Editing a nanobody against a helix-turn-helix protein

A small helical protein offers a binder an awkward surface, with oily side chains lying close beside charged and polar ones. Covering the oily groups releases water and generally favors association, but burying a charge without a partner is costly, so a binder has to match both kinds of chemistry within a small area. The target here was a helix-turn-helix domain-containing protein from Streptosporangiaceae, possibly a single domain of the full protein, and the binder was a nanobody (VHH).

Target sequence: MATATREKTGRPLRPRMPVPDPEVQPLLTVPEMGLIFGMSRASAYKAAHSDDIPTIRVGKLIMIPTAKLRELLGLS

Starting nanobody: DVQLVESGGGLVQPGGSLRLSCAASGDTSNIDIMGWYRQAPGKQRELVATISSSGLIYYADSVKGRFTISRDNAKNTVYLQMNSLRPEDTAVYYCNAEVILSDYPPEDYWGQGTLVTVSS

The two are predicted to dock like this:
Amino acid sequence: MATATREKTGRPLRPRMPVPDPEVQPLLTVPEMGLIFGMSRASAYKAAHSDDIPTIRVGKLIMIPTAKLRELLGLS
Amino acid sequence: DVQLVESGGGLVQPGGSLRLSCAASGDTSNIDIMGWYRQAPGKQRELVATISSSGLIYYADSVKGRFTISRDNAKNTVYLQMNSLRPEDTAVYYCNAEVILSDYPPEDYWGQGTLVTVSS
Repeated sequence: MATATREKTGRPLRPRMPVPDPEVQPLLTVPEMGLIFGMSRASAYKAAHSDDIPTIRVGKLIMIPTAKLRELLGLS
Repeated sequence: DVQLVESGGGLVQPGGSLRLSCAASGDTSNIDIMGWYRQAPGKQRELVATISSSGLIYYADSVKGRFTISRDNAKNTVYLQMNSLRPEDTAVYYCNAEVILSDYPPEDYWGQGTLVTVSS
């Protein structure tokens, strides 16, 4: 099945660059997630506030657990 | 607030090289992505290259293979090595920093720009 980058349609997100190794970078910022998927800043934050992307709070920040993101994408 | 100061612009012949630097000062602990944009006369400002604090890098297609972005986190400085320069690279180059303080979209900070002219 062809994949496309979509925020809330239930279709798989397609990274435009490698997702980092969780041992090197266990958490991603929302702007870094946006870079990986080729999203605008506004779209990245909208996605981060949705249920489509695994997030956690670290203080005031929303961050993405890299291992969870890799699992969502079917990566190791 | 973050202050950005660019340097390294100038006049260079086609095929030449320049290295731009951008030093950040002020409240630098929350800078995430730094990068370079450029604006040629009569054109919109366009993204050239970005680098995150973790080393994630993006290049515009027009500069891939010729430009290299790098970052010294200890100095809060980002660099753009520009090789094989062409007349179409002539532009004012702006440093940008994206600062994250909350779960809201980041704040952008911009330098005043440094002129690069590629001409015989």

All structures and binding changes described here were computed rather than measured, and each outcome reflects how a structure prediction model rated that variant's interface. Residues are numbered sequentially along each chain, not by an antibody scheme. Every trial edited the best design so far, called the reference, and was compared with it. The first reference was the starting nanobody, which the model could not place on the target with confidence.

Trial 1 made the edit p.Ile100Leu in CDR3, the nanobody's third binding loop, and predicted binding was essentially unchanged. The new leucine lay against the target's Thr29, Pro31 and Leu61, a largely nonpolar patch suited to an aliphatic side chain. The original isoleucine had no reliable contacts for comparison, and moving the branch point of the side chain brought no clear advantage. The edit was not kept.

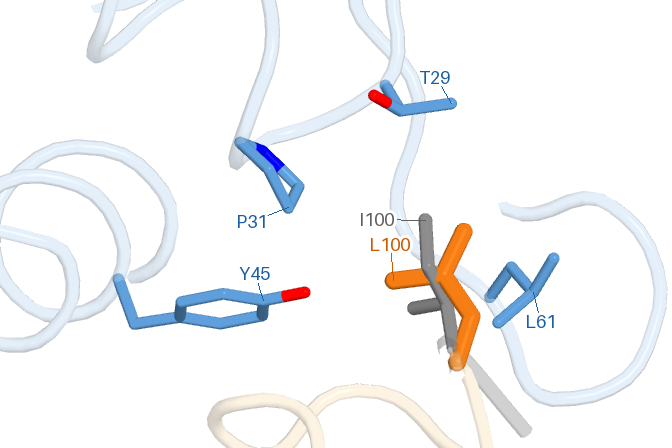
The edit p.Ile100Leu near target Thr29, Pro31, Tyr45 and Leu61, with the old side chain in gray, the new one in orange and target residues in blue. These views use one predicted model apiece and draw its polar contacts as dashes; the text counts only contacts that most of the models share.

In trial 2, p.Ile57Phe in CDR2 scored about level with the reference. The phenylalanine only grazed the target's Met17. An aromatic ring offers plenty of surface to bury, but this one apparently had little within reach, and isoleucine stayed.

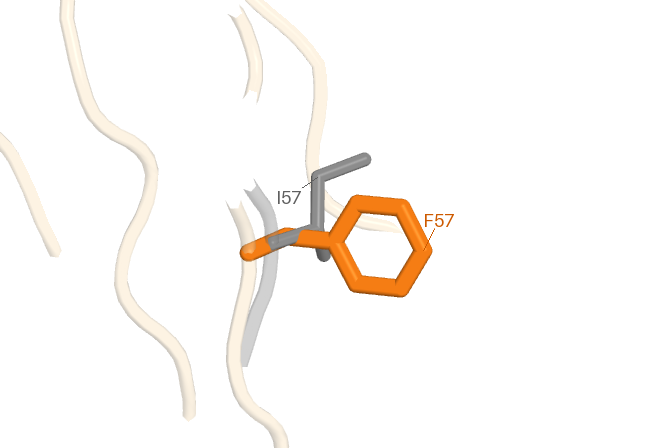
The edit p.Ile57Phe, with no target residue close enough to be drawn.

Trial 3 introduced p.Ser102Val in CDR3, and predicted binding was weaker. The edit exchanged a small hydroxyl side chain for a branched, nonpolar one. Neither version had a dependable placement on the target, so contacts could not explain the decline, and the reference stood.

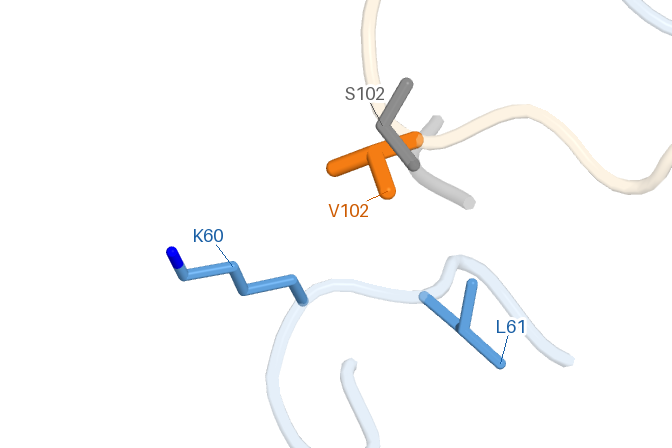
The edit p.Ser102Val beside target Lys60 and Leu61.

Trial 4 combined p.Ser53Arg in CDR2 with p.Ile100Pro and p.Leu101Asn in CDR3, and the variant scored below the reference. It added a long positive side chain, restricted the backbone with a proline and made an oily position polar. With the binding geometry uncertain both before and after, no single edit could be blamed. All three were dropped.

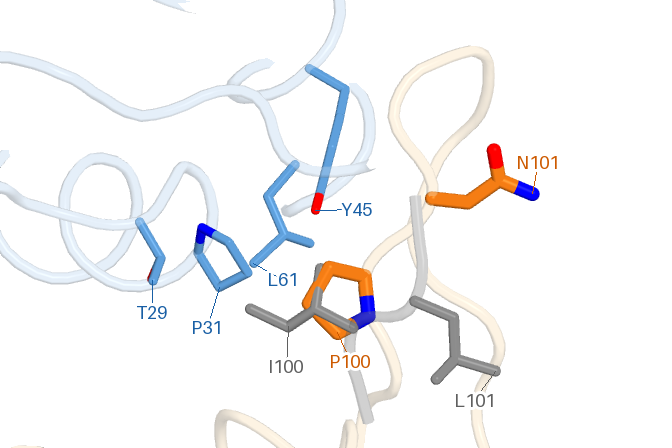
The edits p.Ile100Pro and p.Leu101Asn near target Thr29, Pro31, Tyr45 and Leu61.

With p.Asp103Phe in CDR3, trial 5 gave a nanobody that was less likely to bind, by the model. A short acidic side chain had become a large neutral ring. The complex remained poorly defined, leaving no contacts to show whether the lost charge or the added bulk mattered, and the aspartate was retained.

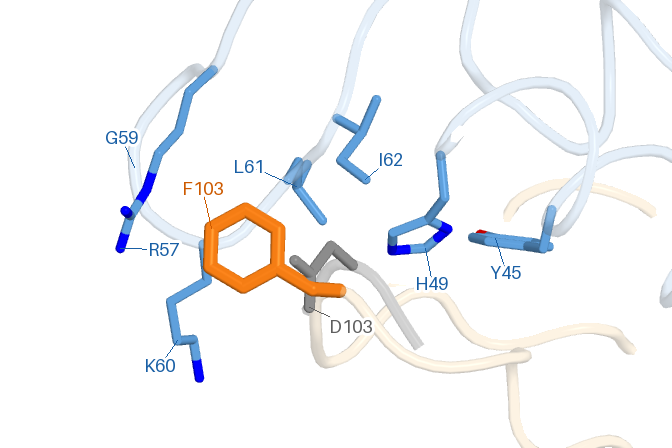
The edit p.Asp103Phe among target Tyr45, His49, Arg57, Lys60, Leu61 and Ile62.

Trial 6 tested p.Ile33Leu in CDR1, and predicted binding was far stronger. The model now placed the nanobody with confidence, with its Leu33 resting on Pro31 and Leu35 of a target helix. Isoleucine and leucine have the same atoms, but isoleucine branches next to the backbone and leucine one carbon farther out. The likely inference is that leucine's shape fitted this nonpolar helix face better, since the gain came without added size or charge. This variant became the reference.

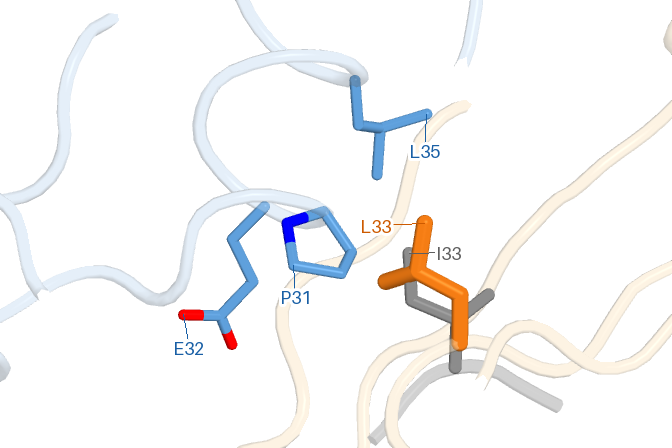
The edit p.Ile33Leu next to target Pro31, Glu32 and Leu35.

The edit in trial 7, p.Ile57Gly, was predicted to destabilize the complex. Position 57 of the nanobody only brushed target Met17 with either residue, and the differences appeared elsewhere. The binder's Tyr58 lost its contact with Met17 and its Asp108 no longer lay against target Arg41, although its Asp103 gained contact with target Arg57. Glycine makes a backbone more flexible, so a substantial side chain here, whether isoleucine or the phenylalanine tolerated earlier, may have helped to hold CDR2 in shape. The edit was discarded.

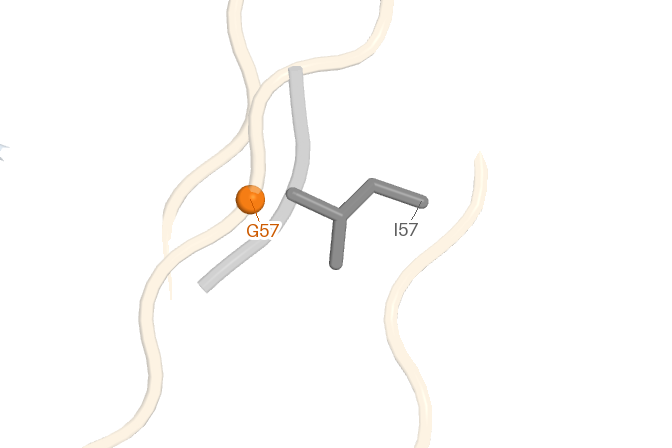
The edit p.Ile57Gly, with no target residue near enough to appear.

Trial 8 brought together p.Leu33Gln, p.Ser54Phe and p.Ser102Thr, one in each binding loop, and scored far below the reference. The model could no longer settle on a placement. In the reference, Leu33 had covered target Pro31 and Leu35, Ser54 had hydrogen-bonded to target Gln25 and Glu32, and Ser102 had touched target Lys60. Glutamine put a polar amide where a nonpolar contact had been, while phenylalanine removed the hydroxyl from a polar one. Either could plausibly have done harm, as could the branching of threonine, but their effects were not separated and none was kept.

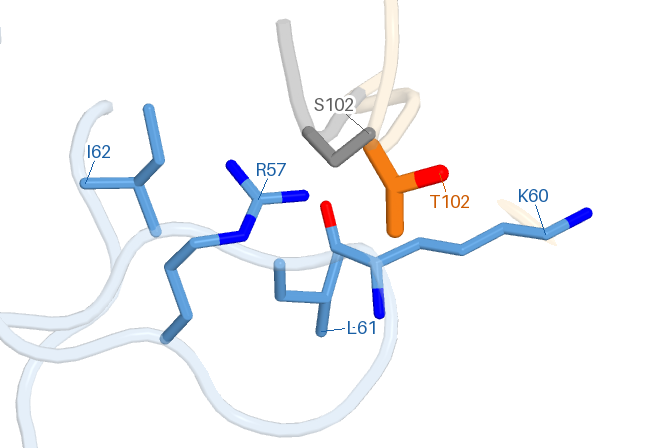
The edit p.Ser102Thr near target Arg57, Lys60, Leu61 and Ile62, with the variant laid onto the earlier design's pose.

Trial 9 applied p.Ile100Leu to the reference that now carried Leu33, and predicted binding hardly moved. This time both residues could be compared directly, and both lay against target Thr29, Pro31 and Leu61. The swap that had mattered so much at position 33 made no real difference here, suggesting that this patch accepted either aliphatic shape. The reference kept its isoleucine.

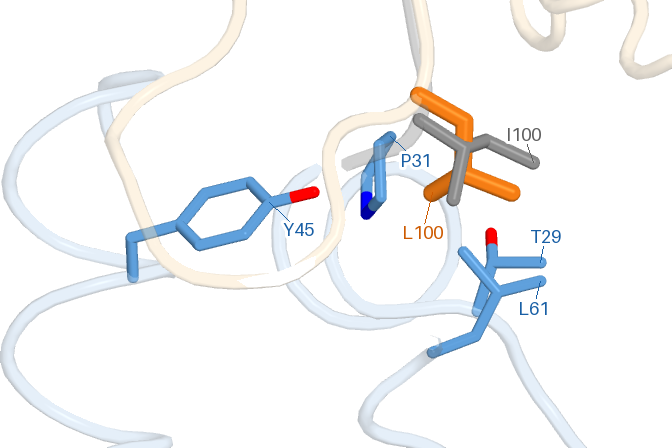
The edit p.Ile100Leu against target Thr29, Pro31, Tyr45 and Leu61.

In trial 10, the CDR3 pair p.Leu101Tyr and p.Asp108Gln was predicted to stabilize the complex. Leu101 had skimmed target Tyr45, Lys60 and Leu61, and the tyrosine skimmed only the latter two. Asp108 had formed a salt bridge with target Arg41, which the neutral glutamine merely approached. Elsewhere, the binder's Pro106 gained contact with target Pro31, while its Tyr58 drew away from target Arg16 and Met17 and its Ile100 from target Leu61.

These mostly lost contacts did not account for the improvement, and neither edit could be credited alone. The trial did show that a design could give up this salt bridge and still come out ahead in the model. Both edits were carried into the new reference.

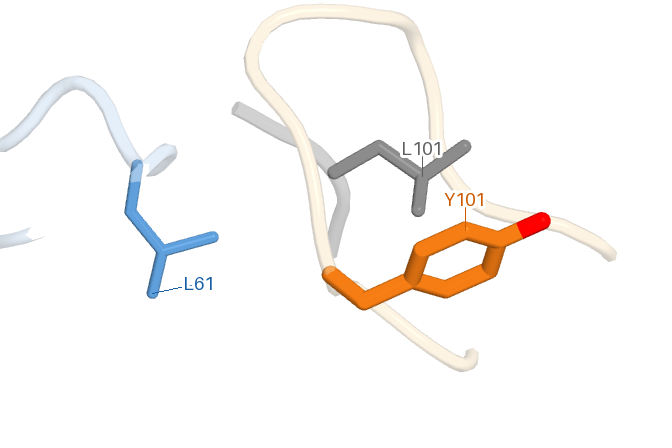
The edit p.Leu101Tyr beside target Leu61.

Trial 11 joined p.Leu33Glu in CDR1 to p.Tyr104Trp and p.Pro106Ile in CDR3, and the variant was far less likely to bind, by the model. Its position on the target became uncertain. Glutamate brought a negative charge to the place where Leu33 had met target Pro31 and Leu35, close to the target's own acidic Glu32. Isoleucine removed the rigid ring of Pro106, which had rested on target Pro31 and Tyr45, and tryptophan enlarged a residue that had only grazed Tyr45. The result fitted a preference for leucine at position 33, though the accompanying edits prevented a firm conclusion. The reference was unchanged.

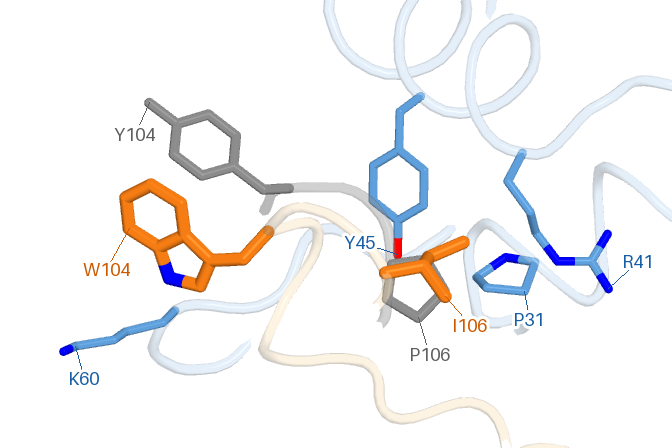
The edits p.Pro106Ile and p.Tyr104Trp near target Pro31, Arg41, Tyr45 and Lys60, with the variant laid onto the earlier design's pose.

Trial 12 made the single edit p.Asp103Tyr, and predicted binding was much weaker. The binder's Asp103 had formed a salt bridge with target Arg57, nestled against target His49 and Ile62, and made hydrogen bonds involving backbone atoms with His49 and target Lys60. With tyrosine, no trustworthy arrangement remained. Together with the earlier phenylalanine, this suggested that the site suited a compact acidic group, as both aromatic residues removed the charge and demanded more room. Aspartate stayed.

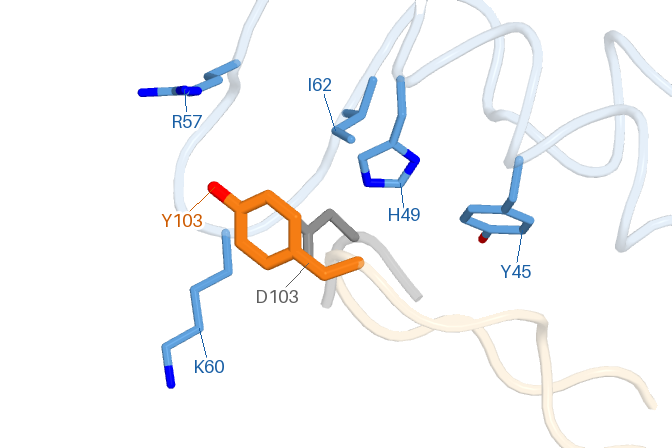
The edit p.Asp103Tyr among target Tyr45, His49, Arg57, Lys60 and Ile62.

In trial 13, p.Pro105Ala in CDR3 scored below the reference. Proline had lain against target Tyr45, whereas alanine held no consistent contact with the target, and the return of the binder's Tyr58 to target Met17 did not compensate. Proline rings often sit well against aromatic rings and also stiffen a loop, so the edit may have cost both surface contact and shape. It was not carried forward.

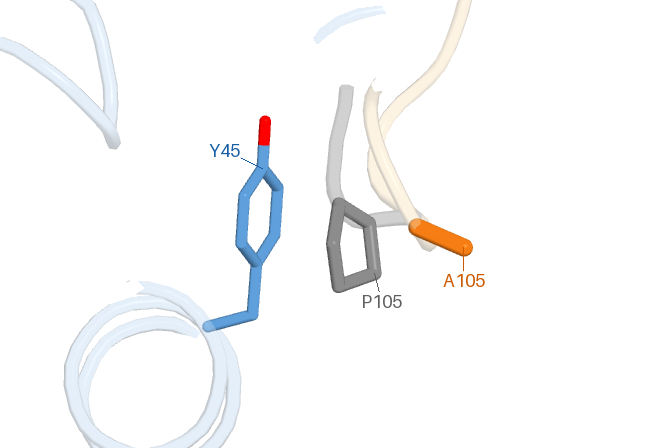
The edit p.Pro105Ala beside target Tyr45.

Trial 14 paired p.Leu56Glu in CDR2 with p.Pro106Phe in CDR3 and was predicted to destabilize the complex severely. The nanobody lost its well-defined placement. Its Leu56 had fitted against target Met17, Glu32 and Ile36, where a glutamate would face two oily side chains and a like charge. Phenylalanine replaced the compact proline that had touched target Pro31 and Tyr45 with a larger, more mobile side chain. Both were reasonable suspects, neither was tested alone, and both were dropped.

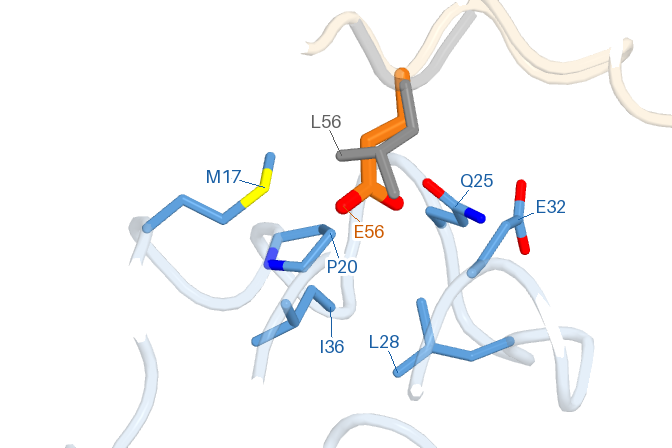
The edit p.Leu56Glu near target Met17, Pro20, Gln25, Glu32 and Ile36, with the variant laid onto the earlier design's pose.

Trial 15 combined p.Ser54Thr, p.Ile100Leu and p.Tyr101Ile, and predicted binding was stronger. Like the serine before it, Thr54 hydrogen-bonded to target Gln25 and Glu32 and lay against Gln25, preserving the hydroxyl while adding a methyl group. Leu100 kept the contacts with target Thr29 and Pro31 and reached target Leu61, which Ile100 had lost in trial 10. Ile101, like the tyrosine, only skimmed target Lys60 and Leu61, and the binder's Tyr58 regained target Met17.

A somewhat fuller nonpolar fit with the polar bonds intact may explain the gain. Leu100 alone had made no difference in earlier references, however, so the credit belonged to the combination. All three edits entered the reference.

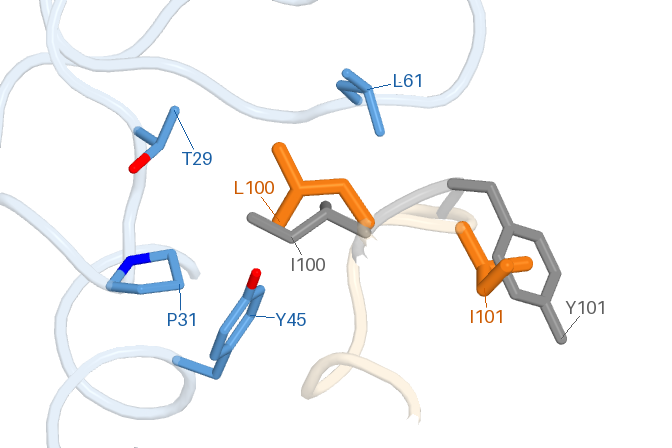
The edits p.Ile100Leu and p.Tyr101Ile near target Thr29, Pro31, Tyr45 and Leu61.

In trial 16, p.Thr50Tyr in CDR2 scored far below the reference. Both threonine and tyrosine touched target Leu35, so the contacts alone did not explain the drop. One possibility is that the large ring crowded a spot where the binder's Leu33 and Tyr58 already converged on the same leucine. Threonine was retained.

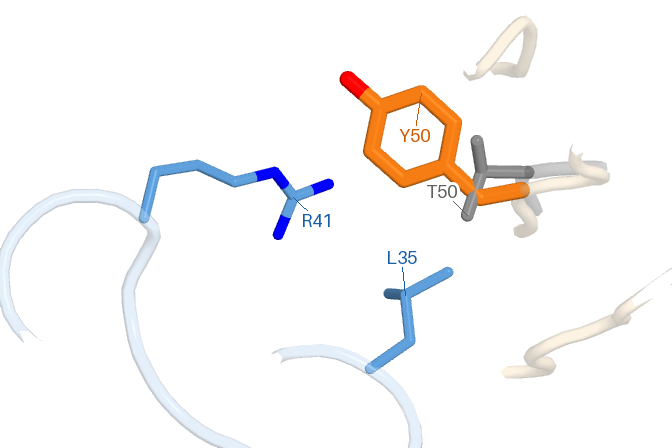
The edit p.Thr50Tyr near target Leu35 and Arg41.

The best design overall was therefore the one from trial 15. It differed from the starting nanobody by p.Ile33Leu, p.Ser54Thr, p.Leu100's replacement of isoleucine, p.Leu101Ile and p.Asp108Gln. Its predicted binding was far stronger than at the start, and its interface was modelled with confidence.

Final nanobody: DVQLVESGGGLVQPGGSLRLSCAASGDTSNIDLMGWYRQAPGKQRELVATISSTGLIYYADSVKGRFTISRDNAKNTVYLQMNSLRPEDTAVYYCNAEVLISDYPPEQYWGQGTLVTVSS

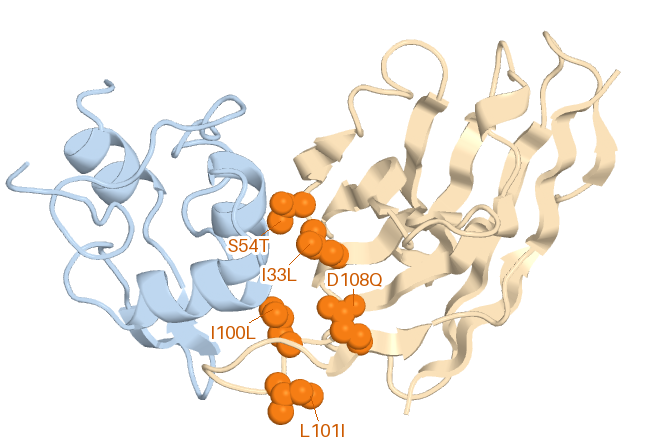
The whole final complex, with the target in pale blue, the binder in pale orange and the side chains that differ from the start as orange spheres.

The predictions favored a close nonpolar fit around the target's Pro31 and Leu35, with leucine at binder position 33, the clearest single gain, and a small residue such as threonine at 50. The binder's Leu56 and Tyr58 extended this coverage toward target Met17 and Ile36. Position 100 accepted leucine or isoleucine against target Thr29, Pro31 and Leu61, and the prolines at 105 and 106 met target Tyr45.

Among the polar contacts, the predictions favored aspartate at binder position 103, facing target Arg57 and His49. The best design also offered hydrogen-bonding hydroxyls from Ser52 to target Glu32 and from Thr54 to target Gln25 and Glu32. Its Glu98 formed a salt bridge with target Arg41, and its Asp32 hydrogen-bonded to target Thr29 despite the like charge of target Glu32 nearby, although positions 32, 52 and 98 were never varied. The model disfavored aromatic rings at binder positions 50 and 103, glycine at 57, alanine at 105 and valine at 102. Polar or charged residues at 33 and 56 and replacements for Pro106 also looked best avoided, with the caution that they were only tried alongside other edits.